Our target was a Nudix hydrolase domain-containing protein from Bacteroidota, with this sequence: MNFCSNCGSDALKWEIPLGDNRPRYQCSNCGTIFYQNPKIVVGCLALWEGKVLLCKRGIEPRKGLWNLPAGYLENGETVESGALRELWEEAGAKLKLWHQHTLYSLTHVNQVYIHFIGDLIEGKHHAGEETLDSQLFAPEDIPWSSIAFTSTEFAIRRYLESDTTPDTPIVHLGEYIPK

We started from this 94-residue minibinder: GPRNFRELIRLLERELREYYEVRERARRGELSPEELREKKEEFERFLRYAERQFDEIENSPEYRRARDQRRQRRLAFRAEQILWEMYKVFEDIF

Predicted starting complex, target first:
Amino acid sequence: MNFCSNCGSDALKWEIPLGDNRPRYQCSNCGTIFYQNPKIVVGCLALWEGKVLLCKRGIEPRKGLWNLPAGYLENGETVESGALRELWEEAGAKLKLWHQHTLYSLTHVNQVYIHFIGDLIEGKHHAGEETLDSQLFAPEDIPWSSIAFTSTEFAIRRYLESDTTPDTPIVHLGEYIPK
Amino acid sequence: GPRNFRELIRLLERELREYYEVRERARRGELSPEELREKKEEFERFLRYAERQFDEIENSPEYRRARDQRRQRRLAFRAEQILWEMYKVFEDIF
Repeated sequence: MNFCSNCGSDALKWEIPLGDNRPRYQCSNCGTIFYQNPKIVVGCLALWEGKVLLCKRGIEPRKGLWNLPAGYLENGETVESGALRELWEEAGAKLKLWHQHTLYSLTHVNQVYIHFIGDLIEGKHHAGEETLDSQLFAPEDIPWSSIAFTSTEFAIRRYLESDTTPDTPIVHLGEYIPK
Repeated sequence: GPRNFRELIRLLERELREYYEVRERARRGELSPEELREKKEEFERFLRYAERQFDEIENSPEYRRARDQRRQRRLAFRAEQILWEMYKVFEDIF
């Protein structure tokens, strides 16, 4: 940030404002403080006949590894509608929604992941523009060593390790812990 | 500097390849302590630069007024994923 977007001044400083706990850009001319908050990422764990839908990434990073469809929540969307949109865009798939499944904190990248879970409608899917392939995996066939992100692994494992059903909405809380 | 997320993504992907290469050289013991210090400083400068560019693009009129907001948000998400992978690789090296 080189200029204040409120007044146009180049008198920006990077420091902790009075009463705050984090550095922010502040305009010395007009006093405006520019906040940066975590972003919400929404996605889906889609099921079909006991199998999990995964999408092989066609873009960096971790191109060629498997993931759940996900992306930024947009202004004006509910978290459910955003998750369903991402599933459609990445996998050409629609979901009969059960409920929210996970809430996963990635504090090192300032993101919160919310995955929904439900039934893949008609078992239909196809690879979207950013996806090399989409496949349904039985639990024993899940390519754990080739899962792109810990949020994806967390969502799948919590489903496999629990008695999650359409009528028992359990939300699993998790977080990325750096090593 | 990059004026939009497509340009930023191309820059980040190019730099990510160098990050991976340096990680492999470090794993093989091919870098001296002085070379490692120099690479650490170089990579830190780039990461700070990339974060600033990300924020500038995200707050730009071109981004905020784009006709296809879903495409712009998707591009921003791709850029952020690459940036965080670069941080992960940095941690692996240093």

Every structure here was modeled and every binding outcome predicted, with nothing measured.

The binder met the site mainly through its fourth helix. Its F77 lay against target V41, A70, G71 and Y72, and its W84 against target V109. Between them, binder E80 hydrogen-bonded to target Y72 and Q111, and binder Q81 to target R57. Salt bridges joined binder R73, R74 and E85 to target E74, E130 and R62, respectively. From the second helix, E58 paired with target K39.

The first candidate, E51H/W84F, was predicted to bind more weakly than the start. Binder E51 had made no lasting contact, whereas W84 had rested on target V109. The smaller phenylalanine may have covered that valine less well, but the model could not place the candidate reliably, and either mutation could have been responsible.

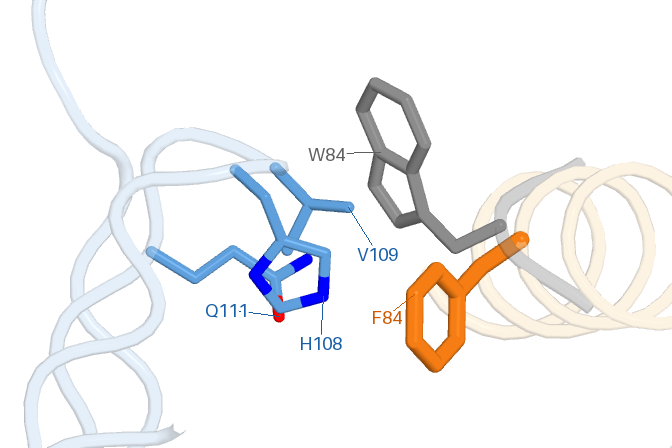
W84F is shown near target H108, V109 and Q111, with the old side chain gray, the new one orange and target residues blue. Dashes in these pictures mark polar contacts in a single prediction; the text goes by what most predictions agree on, which may be fewer bonds.

With W84F/E91F, computed binding also went down. Binder E91 had only grazed target P178 and K179, and the new contacts were uncertain. Suspicion fell on the shared W84F, although it had not been tested alone. The start remained the working design.

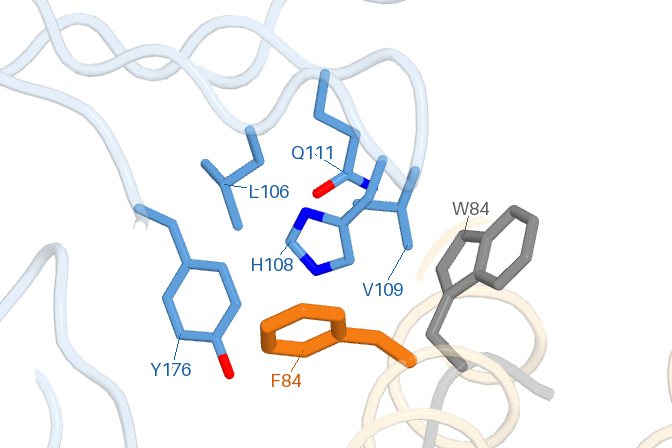
W84F is shown among target L106, H108, V109, Q111 and Y176.

Next came E80S/W84F, and computed binding went up. Serine kept the hydrogen bond to target Q111 while giving up the one to Y72, and F84 now reached target L106 and Y176 as well as V109. Binder F77 gained target Y113, and binder Q81 gained target F149. Perhaps a short, neutral residue at 80 let the helix settle closer, so that phenylalanine fitted. This became the working design.

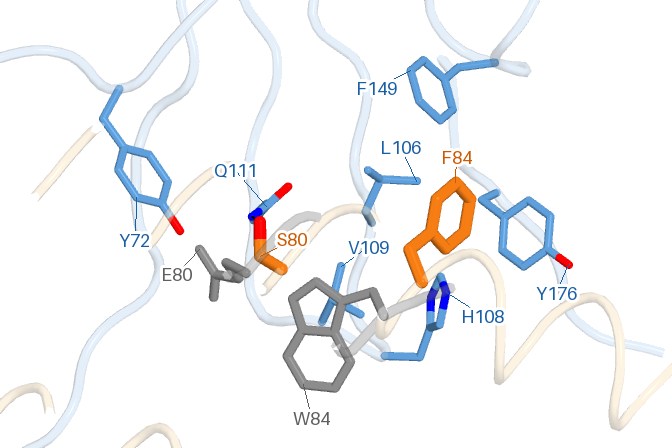
E80S/W84F appears with target residues including Y72, L106, V109, Q111 and Y176.

F77W/Y87F was predicted to bind far more weakly and was set aside. Binder F77 had nestled among target V41, A70, G71, Y72 and Y113, while binder Y87 had leaned on target V109. No dependable arrangement emerged. Tryptophan may have been too large for that pocket, though losing the hydroxyl at 87 could also have mattered.

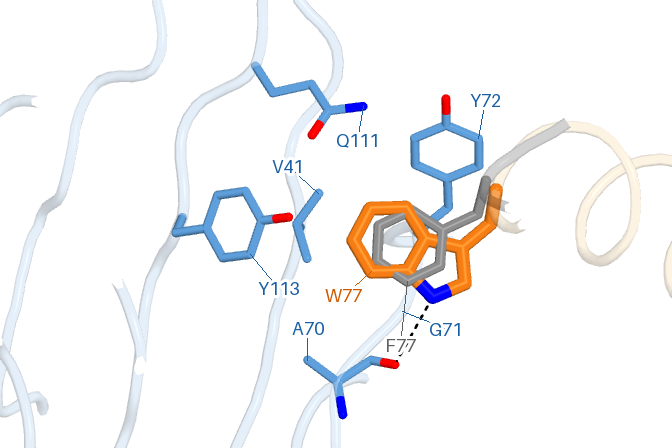
F77W is drawn with target V41, A70, G71, Y72, Q111 and Y113.

For A76F/I82L, computed binding fell sharply. Binder A76 had just brushed target Y72, and binder I82 had sat against target P61. A ring in place of a methyl group might have crowded the tyrosine, or leucine's different branching might have suited the proline less. The modeled complex was too uncertain to say.

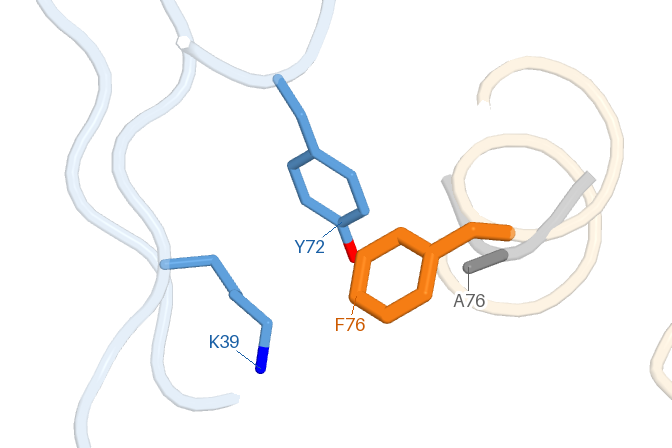
A76F is overlaid on the earlier design's pose, beside target K39 and Y72.

R73D/S80E also sent computed binding far down, leaving no trustworthy placement. Binder R73 had formed a salt bridge with target E74, which aspartate would be expected to repel. Meanwhile, the serine bonded to target Q111 became a longer, charged glutamate again, possibly undoing the closer fit.

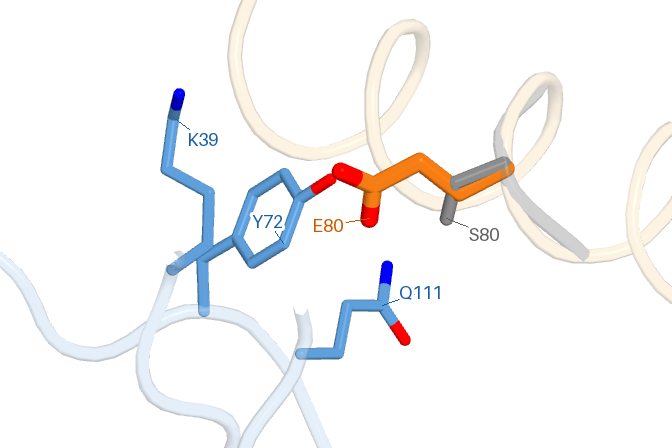
S80E is laid onto the earlier design's pose, with target K39, Y72 and Q111.

The candidate S80I/E91L was predicted to bind more weakly. Binder S80 had hydrogen-bonded to target Q111, and binder E91 to target Y176. Neither hydrocarbon side chain could supply such a bond, which plausibly contributed, although the new contacts could not be established. The working design still carried only E80S/W84F.

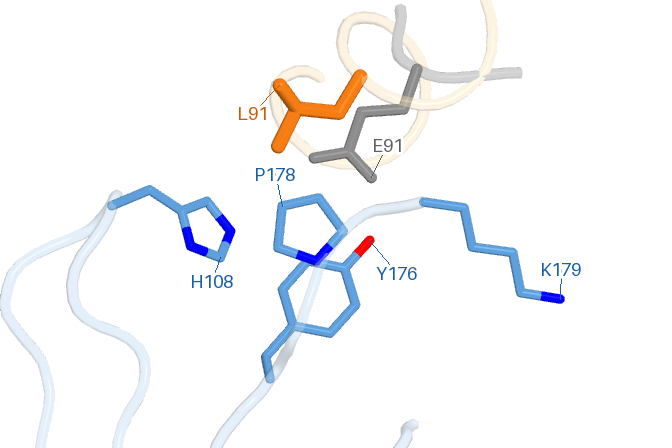
E91L appears beside target H108, Y176, P178 and K179.

With E51H/E91F, computed binding rose a great deal. On the second helix, E51 had scarcely reached target H108, but histidine hydrogen-bonded to its backbone. On the fourth, F91 gave up glutamate's bond to target Y176 and lay against H108 and P178, ring-shaped partners well suited to an aromatic side chain. Binder L83 also gained contact with target V109.

Engaging target H108 from both helices may have explained the gain. Notice that each mutation had earlier appeared in a losing candidate, alongside W84F and with E80 still present, so a poor pair did not condemn both members. Both joined the working design.

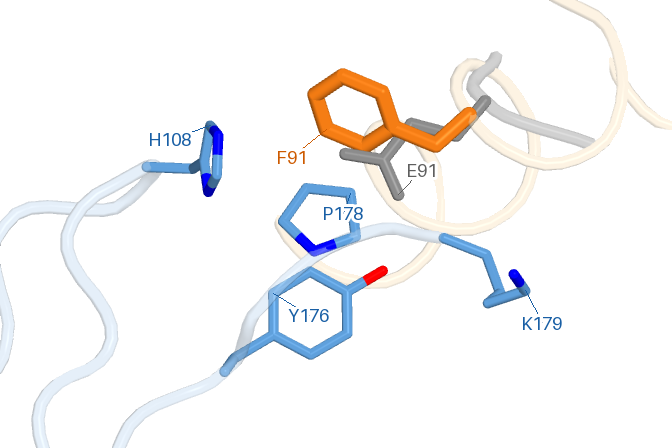
E91F is shown with target H108, Y176, P178 and K179.

E56L/L83I left computed binding about level. Binder E56 had skimmed target M1 and N2, whereas leucine found target Y25. At 83, isoleucine touched target V109 as leucine had. The added hydrophobic contact brought no clear benefit, and the pair was not kept.

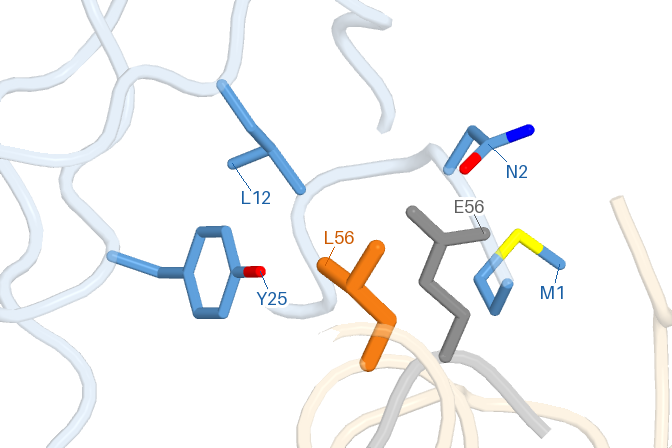
E56L is drawn near target M1, N2, L12 and Y25.

After G1Q/K88F, predicted binding was again essentially unchanged. Binder position 1, in a loop, had no stable target partner either way. Phenylalanine at 88 removed a positive charge near target R62 and rested against that arginine and Y176, while binder D92 gained a salt bridge to target K179. These favorable-looking contacts did not explain the flat result, and the working design stayed as it was.

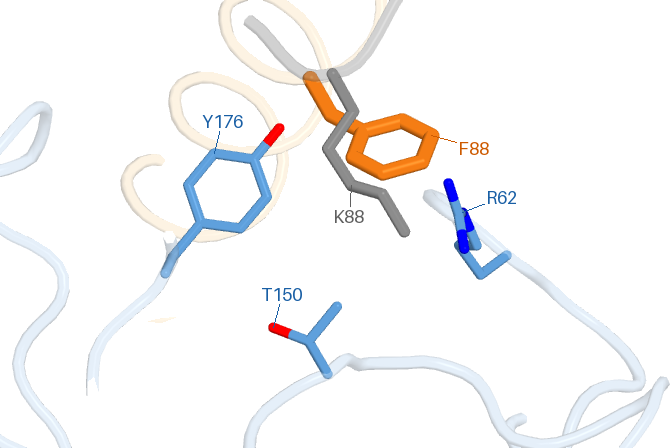
K88F appears with target R62, T150 and Y176.

R73Y/Y87N was predicted to bind much more weakly, with no convincing bound arrangement. Tyrosine at 73 could not preserve the salt bridge to target E74, and asparagine at 87 lacked the ring that had covered target H108 and V109. Both positions had now been changed twice with large losses, suggesting that they mattered, though neither was changed alone.

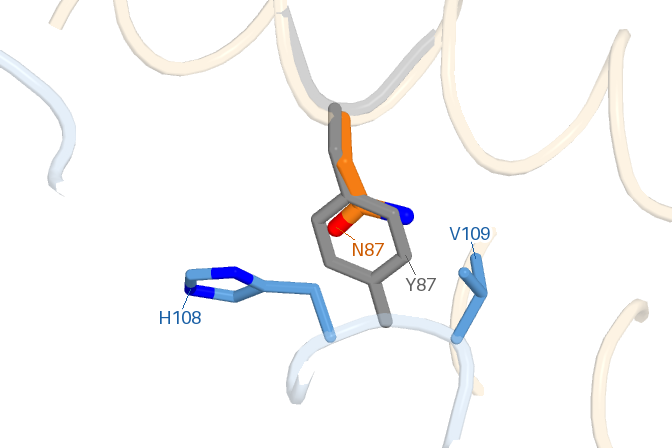
Y87N is superimposed on the earlier design's pose, next to target H108 and V109.

Computed binding dropped steeply for E58Y/R74D. Binder E58 had paired with target K39, and binder R74 with target E130. The new geometry was unresolved, but one mutation removed a complementary charge and the other reversed one, so poorer electrostatics seemed a likely cause.

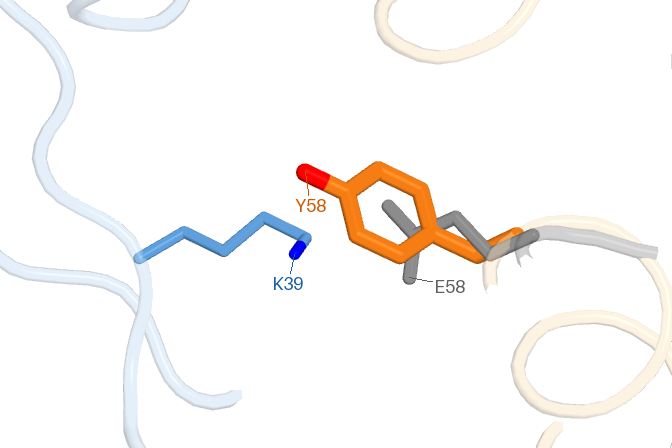
E58Y is overlaid on the earlier design's pose, near target K39.

F54Y/L83I was predicted to bind more tightly. On the second helix, F54 had made only glancing contact with target Y72, and tyrosine, with its added hydroxyl, formed a hydrogen bond to it. Position 83 stayed against target V109. Since L83I had been part of a neutral pair, the new bond was the more tempting explanation, but no candidate isolated it. Both mutations entered the working design.

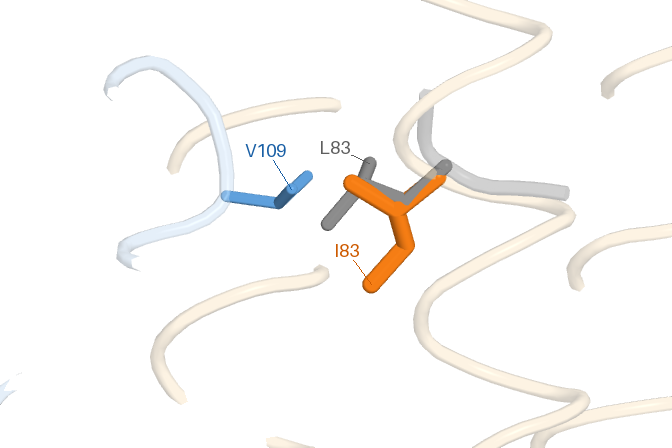
L83I is shown beside target V109.

I83L/F91E restored two starting residues, and computed binding went down. Leucine now hardly reached target V109. Glutamate recovered its hydrogen bond to target Y176 and still touched P178, but lost phenylalanine's contact with H108. That bond apparently could not make up for looser packing around target H108 and V109, so I83 and F91 stayed.

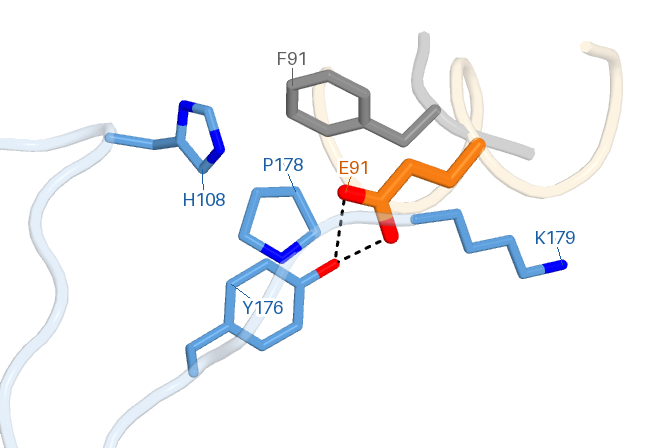
F91E is drawn with target H108, Y176, P178 and K179.

With R70D/F84V came a large fall in computed binding, and the binder could not be positioned with confidence. Although near target R85, binder R70 had formed salt bridges with target E74, E86 and E89, an acidic cluster likely to repel aspartate. Valine at 84 was probably also too short to span target L106, V109 and Y176.

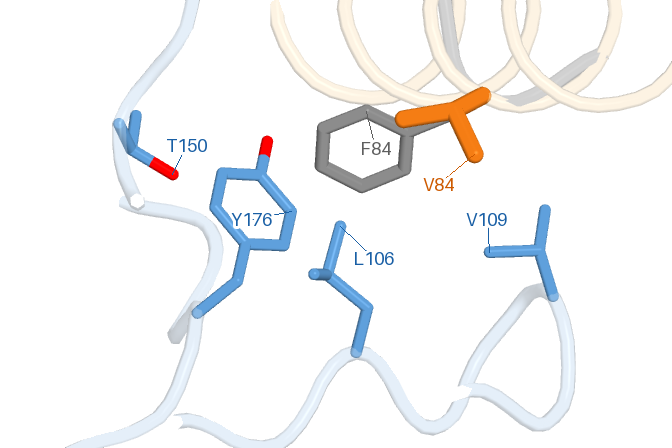
F84V is laid onto the earlier design's pose, among target L106, V109, T150 and Y176.

Q81W/F91Q was predicted to bind far more weakly. Binder Q81 had hydrogen-bonded to target R57 while fitting against P61 and F149, where tryptophan may have been too bulky. Glutamine at 91 removed the ring that had met target H108 and P178. No reliable complex emerged, and the two effects could not be separated.

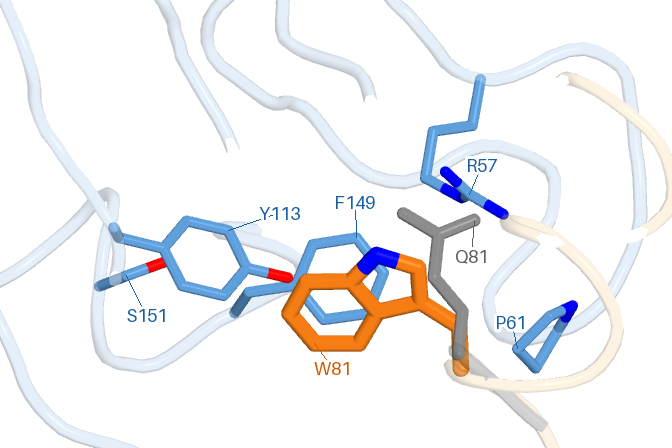
Q81W appears among target R57, P61, Y113, F149 and S151.

The best design overall therefore carried E51H/F54Y/E80S/L83I/W84F/E91F and was predicted to bind far more tightly than the start, with a confidently modeled interface. This was its sequence: GPRNFRELIRLLERELREYYEVRERARRGELSPEELREKKEEFERFLRYAHRQYDEIENSPEYRRARDQRRQRRLAFRASQIIFEMYKVFFDIF

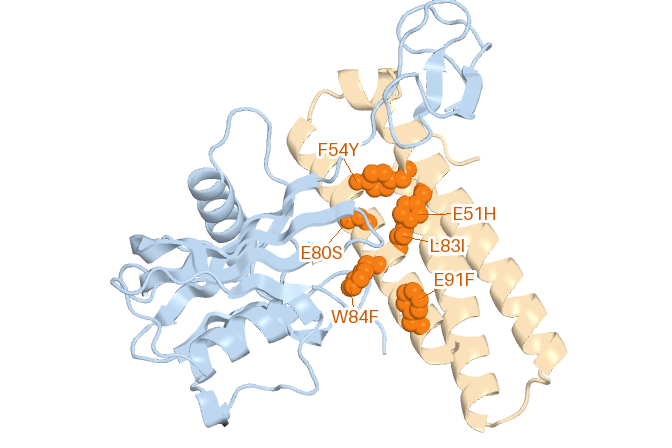
The whole final complex is shown with the target pale blue, the binder pale orange and side chains that differ from the start as orange spheres.

So what did this target want? With the caution that mutations always came in pairs, the predictions favored a fourth helix carrying F77 in the pocket by target V41 and Y72, and F84 across target L106, V109 and Y176. Hydrophobic I83 and aromatic Y87 and F91 extended that surface over target V109, H108 and P178. Hydrogen bonds came from a small serine at 80 and glutamine at 81, supported from the second helix by H51 and Y54.

Around this core, the predictions favored complementary charges: binder arginines at 70, 73 and 74 facing the target's glutamates, and binder E58 facing target K39. They argued against candidates that removed or reversed those charges, added bulk at binder positions 76, 77, 80 or 81, or gave up the aromatic rings at 84, 87 or 91.